Side-chain choices in a minibinder for ribosome hibernation promoting factor

The surface covered by the starting binder was mostly a stretch of β-strands, rich in aliphatic and aromatic side chains and bordered by polar and charged residues. It belonged to the ribosome hibernation promoting factor of a Clostridiales bacterium, and the binder was a 69-residue minibinder with two helices.

Target sequence: MKAEFVLRKFTLTDDIKEKIEKKLSHFDRFFPDDTQVVITLFKEGIDEVVELTIYDKGTFYRAEQYSSDVLTSMDLAVEVIDGQIRKYKTKLEKRLREGAFADYADDVEEEETDFKIIKTKRFLYKPESLEEAILQMNLLGHQFYVFKNEEDDAICVVYRRNKNDYGLIEPID

Starting binder sequence: GLSQREKDLIRRILRQVLRESTADAEAEIAEIERRGSGEDADAEVERTLENMEQTEIQIRQVFRELRAQ

This is the structural model for those sequences.
């Protein structure tokens, strides 16, 4: 893995850097050797904060952990990323790389009642223009918005790009 | 509730959103690093990574809700 340290008013000694790199080596078996990793270190009040981001072919894994000691924060961040790797490597990342529909076997639960699901259905039931969808996304402070396009009744997603641009994904199938 | 085909479509589209947002963020960070370092560059990288995190969190929430339905 190719690690880059970003220091936000934080002094990183060689001893601490080496210990952080040793903890990071835990991930070498899960990612290609050319995998980019960004480790951001900063202080917030009495806390020494670690923000760990691992970029892996169209997705990323990120943890931000707080404690009084930067090495402890790194251990916690590693543990969080471990959980994300299992989830994303076996479900989401596989689907992104291979494009298979068959990978949602985890939807076998029969639990009912969720107010969030009811609101999602109401949005998809009422068609919206792209302009209305963008307005709703901005009002909600969201990075994307799922809607039914009034022009063709297709389920679409509008999403925010980095430069105040918007992307629109329309399914062809 | 939503039909199974509607759930599958939403999952497929959101996986593509995650891919596009990650690719955009990687390209933006690479461009920021090419221009040099400094407090402004650091702030731009931090904002870019935060937006990626928010996108991932929001997508995870939708997947969780689709699974619970």
């Amino acid at each position: 893995m190719k690690a880059e340290f970003v220091l936000r008013k934080f002094t990183l000694t060689d001893d601490i850097k080496e210990k952080i790199e040793k903890k990071l080596s835990h991930f070498d078996r899960f990612f290609p050797d050319d995998t980019q990793v960004v480790i951001t270190l900063f202080k917030e009040g009495i806390d020494e904060v670690v923000e760990l981001t691992i970029y892996d072919k169209g997705t990323f894994y990120r943890a931000e952990q707080y404690s009084s000691d930067v090495l402890t924060s790194m251990d916690l961040a590693v543990e969080v990323i471990d959980g994300q790797i299992r989830k994303y490597k076996t479900k989401l990342e596989k689907r992104l790389r291979e494009g298979a529909f068959a990978d949602y076997a985890d939807d076998v639960e029969e639990e009912e009642t969720d107010f969030k699901i009811i609101k999602t259905k109401r949005f998809l039931y009422k068609p919206e223009s792209l302009e209305e969808a963008i307005l709703q996304m901005n009002l909600l402070g969201h990075q994307f918005y799922v809607f039914k396009n009034e022009e063709d009744d297709a389920i679409c997603v509008v999403y925010r790009r980095n430069k105040n641009d918007y992307g629109l994904i329309e399914p062809i199938d | 509730g939503l039909s199974q085909r509607e759930k599958d479509l939403i999952r497929r589209i959101l996986r593509q959103v995650l891919r596009e947002s990650t690719a955009d963020a990687e390209a933006e960070i690479a461009e920021i690093e090419r221009r040099g370092s400094g407090e402004d560059a650091d702030a731009e990288v931090e904002r870019t990574l935060e937006n990626m995190e928010q996108t991932e969190i929001q997508i995870r929430q939708v997947f969780r809700e689709l699974r619970a339905q």

All structures and binding outcomes described here came from computation, not measurement. In the starting model, binder helix 1 laid L9, I13, L14 and V17 across a patch formed by target F144, I155, V157, Y159, I169 and P171. From helix 2, Q58, I59 and V62 gathered around target F144. Each step made one mutation in the parent sequence, meaning the best binder so far, and only improvements were carried forward.

Step 1. Once Q58→F was made, the predicted interaction with the target was undermined. The glutamine had rested against target H142, Q143 and F144 and hydrogen-bonded to the Q143 backbone. The variant could not be placed reliably, so it is only an inference that a bulky, wholly nonpolar ring suited this partly polar site poorly.

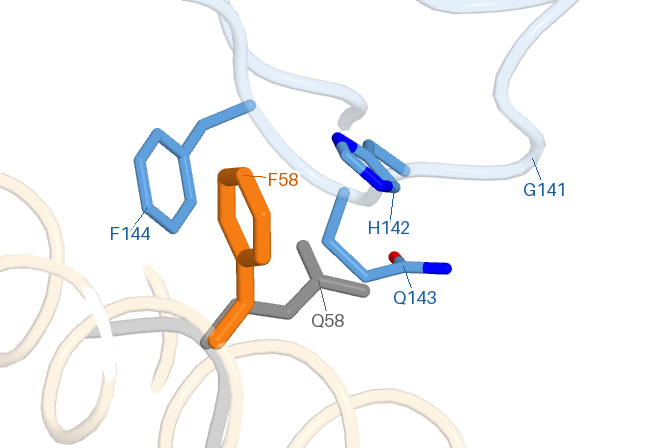
Q58→F laid onto the parent's pose near target H142, Q143 and F144, with the old side chain gray, the new one orange and target residues blue. Throughout, dashed lines are the polar contacts of just the one model drawn; a bond that most other predictions lack is treated as absent in the text.

Step 2. Judged against the parent sequence, the L49→Q variant's modelled hold on the target was neither firmer nor looser. The leucine had no consistent partner, and the glutamine only grazed target K91. The binder shifted position without benefit, and L49 stayed.

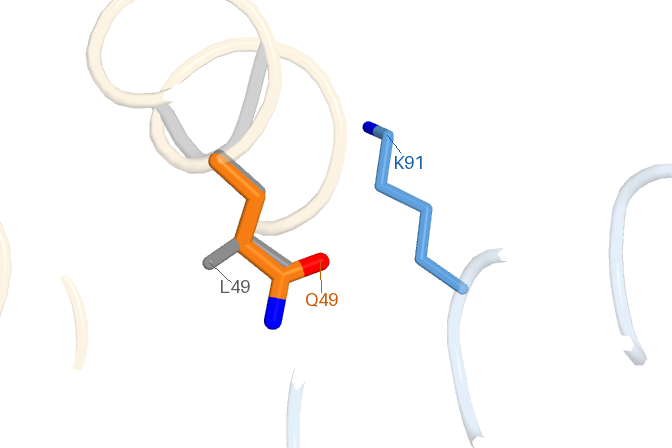
L49→Q near target K91, with the old binder laid onto the new pose.

Step 3. Predicted binding under L14→M was impaired. The leucine had nestled against target F144 and V157, whereas the variant had no dependable placement. Both side chains are hydrophobic, which suggests that leucine's branched shape fitted better than the more flexible methionine.

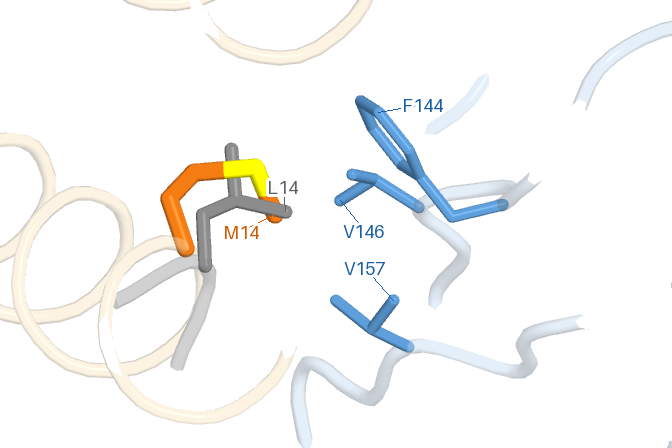
L14→M laid onto the parent's pose beside target F144, V146 and V157.

Step 4. The computed effect of E46→F was strongly favorable for binding. The glutamate, on helix 2, had made no lasting contact, but the phenylalanine settled among target F30, F31, I85, Y88 and K89. The binder moved, bringing its E26 against target L96 and its E39 into a salt bridge with target R29. Burying a ring in this largely aromatic pocket probably supplied an anchor that a carboxylate could not. The variant became the parent sequence.

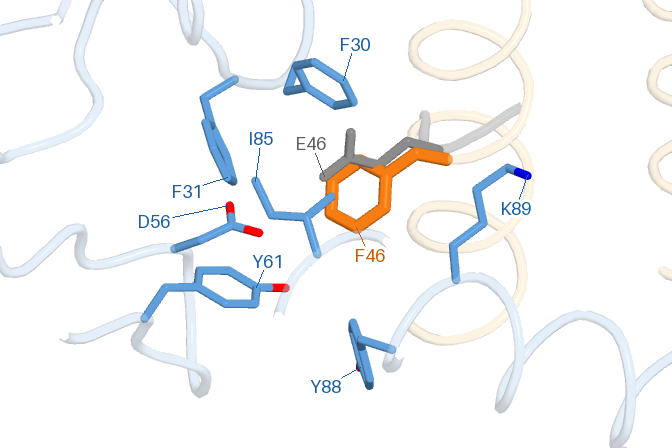
E46→F among target F30, F31, I85, Y88 and K89, with the old binder laid onto the new pose.

Step 5. Once R47→Q was made, the modelled interaction was preserved as in the parent. Like the arginine, the glutamine leaned on target F30 and hydrogen-bonded to the R29 backbone. It added a bond to the F30 backbone, and binder E50 paired with target K57. Position 47 apparently did not need a positive charge.

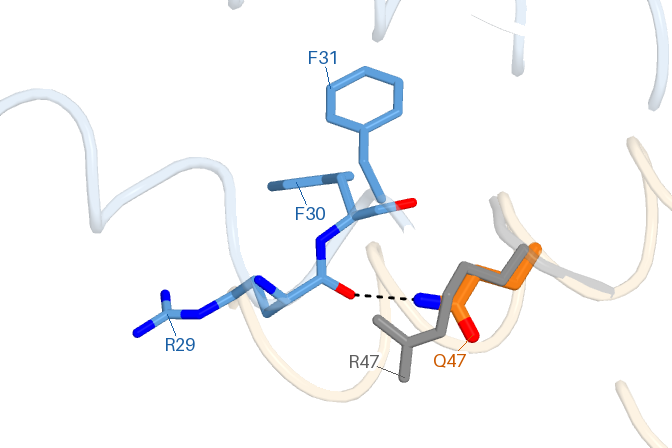
R47→Q beside target R29, F30 and F31.

Step 6. Compared with the parent, the V45→D variant was predicted to hold the target about as firmly. Both side chains lay against target K89, although the aspartate also approached the like charge of target E93. Attraction to the lysine may have offset that repulsion.

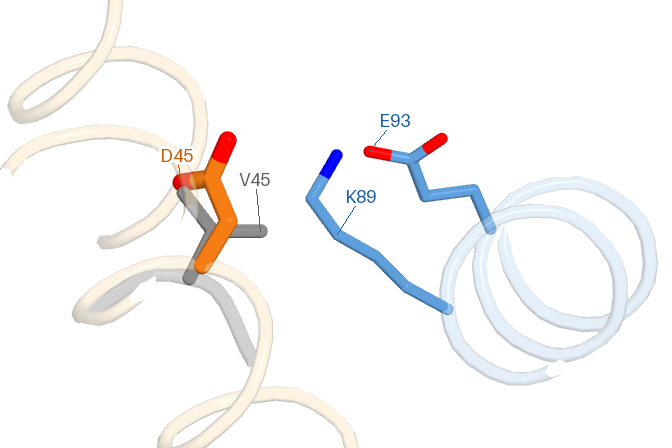
V45→D beside target K89 and E93.

Step 7. Expected binding under E50→F was preserved. The glutamate had sat near the negative charge of target D56, and the ring instead lay against target D56, K57 and Y88. Binder I10 and R47 gained contacts, while V17 lost target I169 and F46 lost target F31. These changes may have cancelled out.

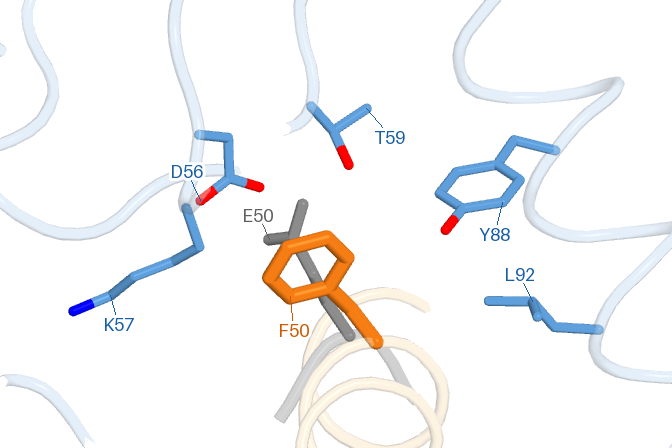
E50→F near target D56, K57, Y88 and L92.

Step 8. The computed effect of L18→K was neutral for binding. On helix 1, the lysine kept the leucine's contact with target F101, presumably through its hydrocarbon stem, and added a hydrogen bond to that residue's backbone. Elsewhere, binder N51 bonded to target K57, but contacts with target R29 and Y88 were lost.

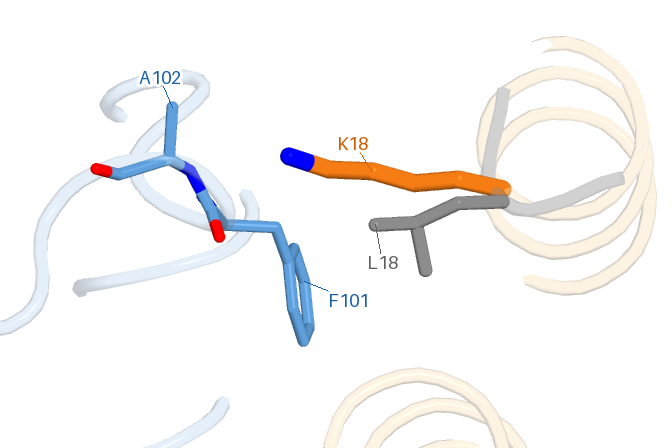
L18→K beside target F101 and A102.

Step 9. With Q58→H in place, the predicted interaction matched the parent's. The histidine still met target H142 and F144 but gave up Q143, hydrogen bond included, while binder E50 and N51 engaged target K57. That bond therefore seemed dispensable here. A polar ring may suit the site better than phenylalanine, though step 1 used a different parent.

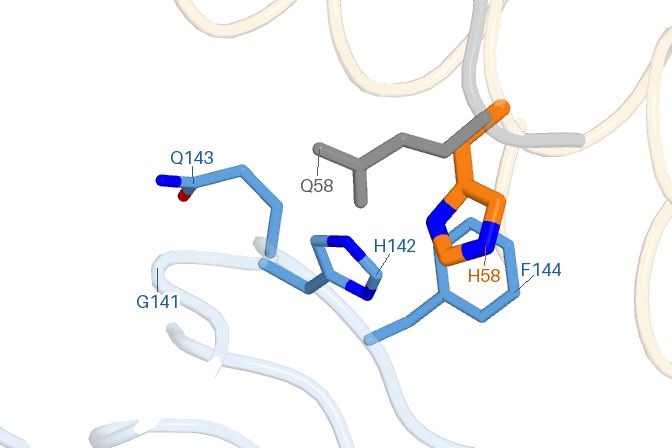
Q58→H beside target H142, Q143 and F144.

Step 10. Judged against the parent, the R15→A variant's modelled hold was no firmer and no looser. The arginine, on helix 1, had rested on target Y104, which the alanine scarcely reached. Binder E50 and N51 again engaged target K57. The long side chain appeared to contribute little.

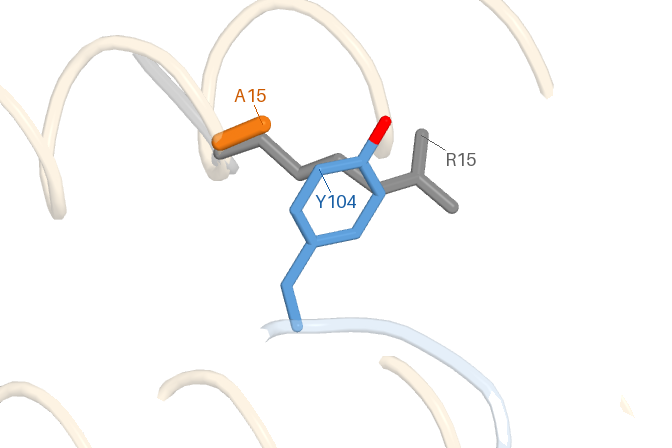
R15→A near target Y104.

Step 11. Predicted binding under E50→R was improved. Where the glutamate had faced a like charge, the arginine formed a salt bridge with target D56, hydrogen-bonded to its backbone and lay along target Y88. Binder T22 reached target A102, while E53 lost its salt bridge to target R95 and F63 left target Y104. Phenylalanine had also removed the repulsion, without benefit, so the gain probably came from the new polar pairing. This mutation joined E46→F in the parent sequence.

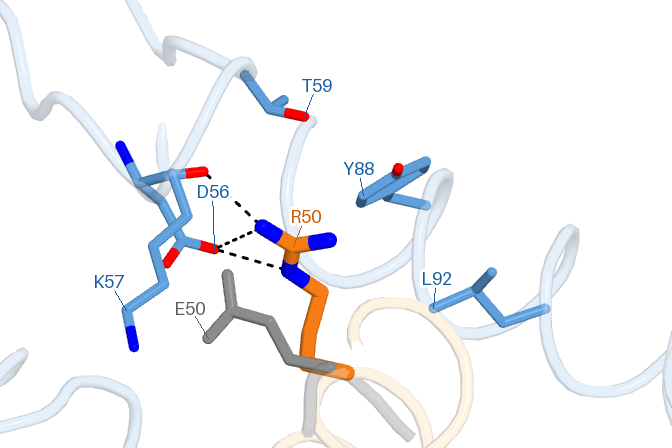
E50→R near target D56, K57, Y88 and L92.

Step 12. The computed effect of R15→A, repeated on the new parent, was neutral. This time the arginine had formed a salt bridge with target D106, and in its absence both the alanine and binder F63 touched target Y104. The bridge was apparently either worth little or compensated for.

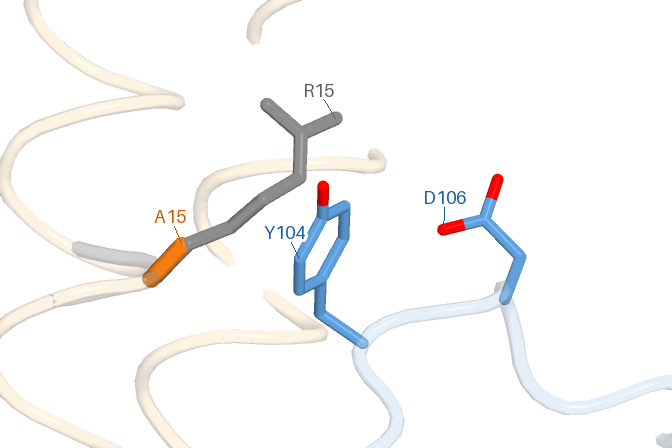
R15→A near target Y104 and D106.

Step 13. Once M52→L was made, the predicted interaction was strengthened. The methionine, on helix 2, had touched target L96 and F101, and the leucine kept only F101. Binder F63 regained target Y104, while R60 approached the like charge of target R95. These contacts do not clearly explain the gain, although leucine may lose less freedom on binding. The mutation was carried forward.

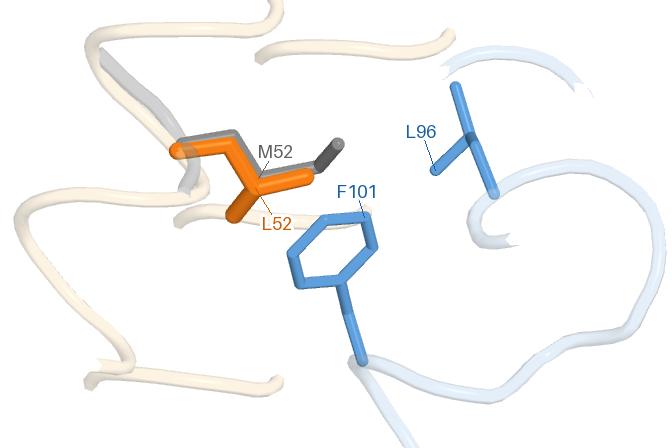
M52→L beside target L96 and F101.

Step 14. Against this parent, the E56→D variant's expected hold was about the same. Both acids formed a salt bridge with target R95 and touched target F101, suggesting that the shorter side chain still had enough reach.

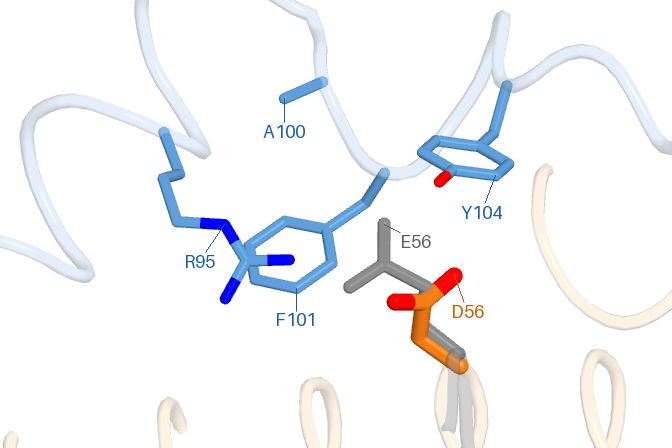
E56→D near target R95, F101 and Y104.

Step 15. Predicted binding under Q16→Y was severely impaired. The tyrosine met target I169 as the glutamine had, but binder L2, V17 and L18 lost their contacts with target L124, V157 and F101, respectively. The larger ring may have kept helix 1 from seating closely, and Q16 stayed.

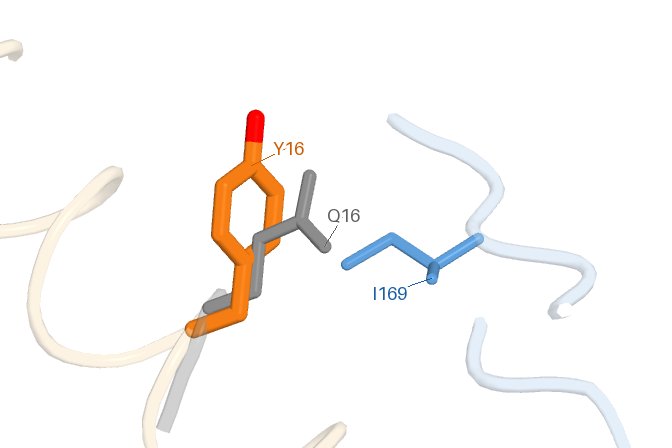
Q16→Y beside target I169.

Step 16. The modelled effect of E39→W was neutral for binding. The glutamate's salt bridge with target R29 gave way to contacts between the indole and target H26 and F30. Binder D40 settled against target R29, and R15 paired with target D106. Added aromatic contact seemed roughly to repay the lost charge pair.

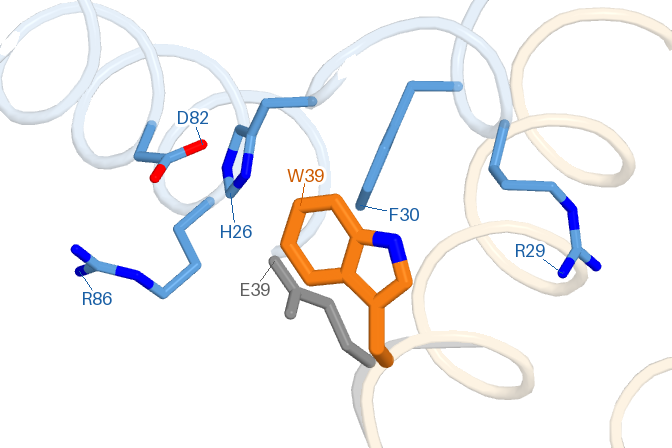
E39→W near target H26, R29 and F30.

Step 17. Once Q61→M was made, the predicted interaction remained as in the parent. The glutamine had no stable partner in this pose, and the methionine only brushed target I117, while binder I57 reached target F115. Position 61 was probably too peripheral for the added hydrophobicity to matter.

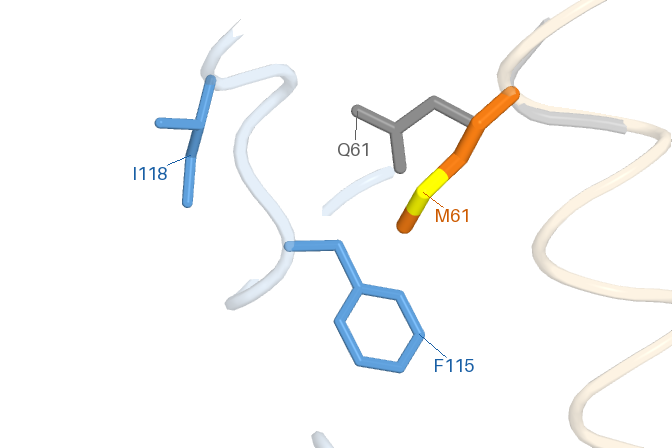
Q61→M near target F115 and I118.

The best design overall carried E46→F/E50→R/M52→L. It was predicted to bind far better than the start, with a confidently modelled interface.

Final binder sequence: GLSQREKDLIRRILRQVLRESTADAEAEIAEIERRGSGEDADAEVFRTLRNLEQTEIQIRQVFRELRAQ

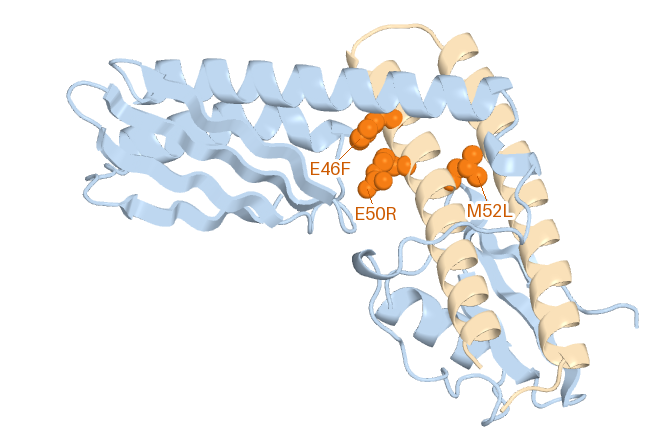
The final complex, with the target pale blue, the binder pale orange and side chains that differ from the start as orange spheres.

For this target, the predictions favored a binder that covered both the strands and the helical region. On the strands, they favored aliphatic side chains at binder positions 9, 13, 14, 17, 59 and 62, with glutamine or histidine at 58. On the helical side, they favored phenylalanine at 46 for the pocket around target F30 and Y88, arginine at 50 opposite the neighboring target D56, and leucine at 52 against target F101. Binder positions 15, 18, 39, 45, 47, 56 and 61 tolerated the mutations tried, as did 49, though it was tested only before it came to rest on target L92 and L96.

The choices to avoid, by these predictions, were glutamate at binder positions 46 and 50, methionine at 14 and 52, phenylalanine at 58, and tyrosine at 16, where the smaller glutamine fared far better.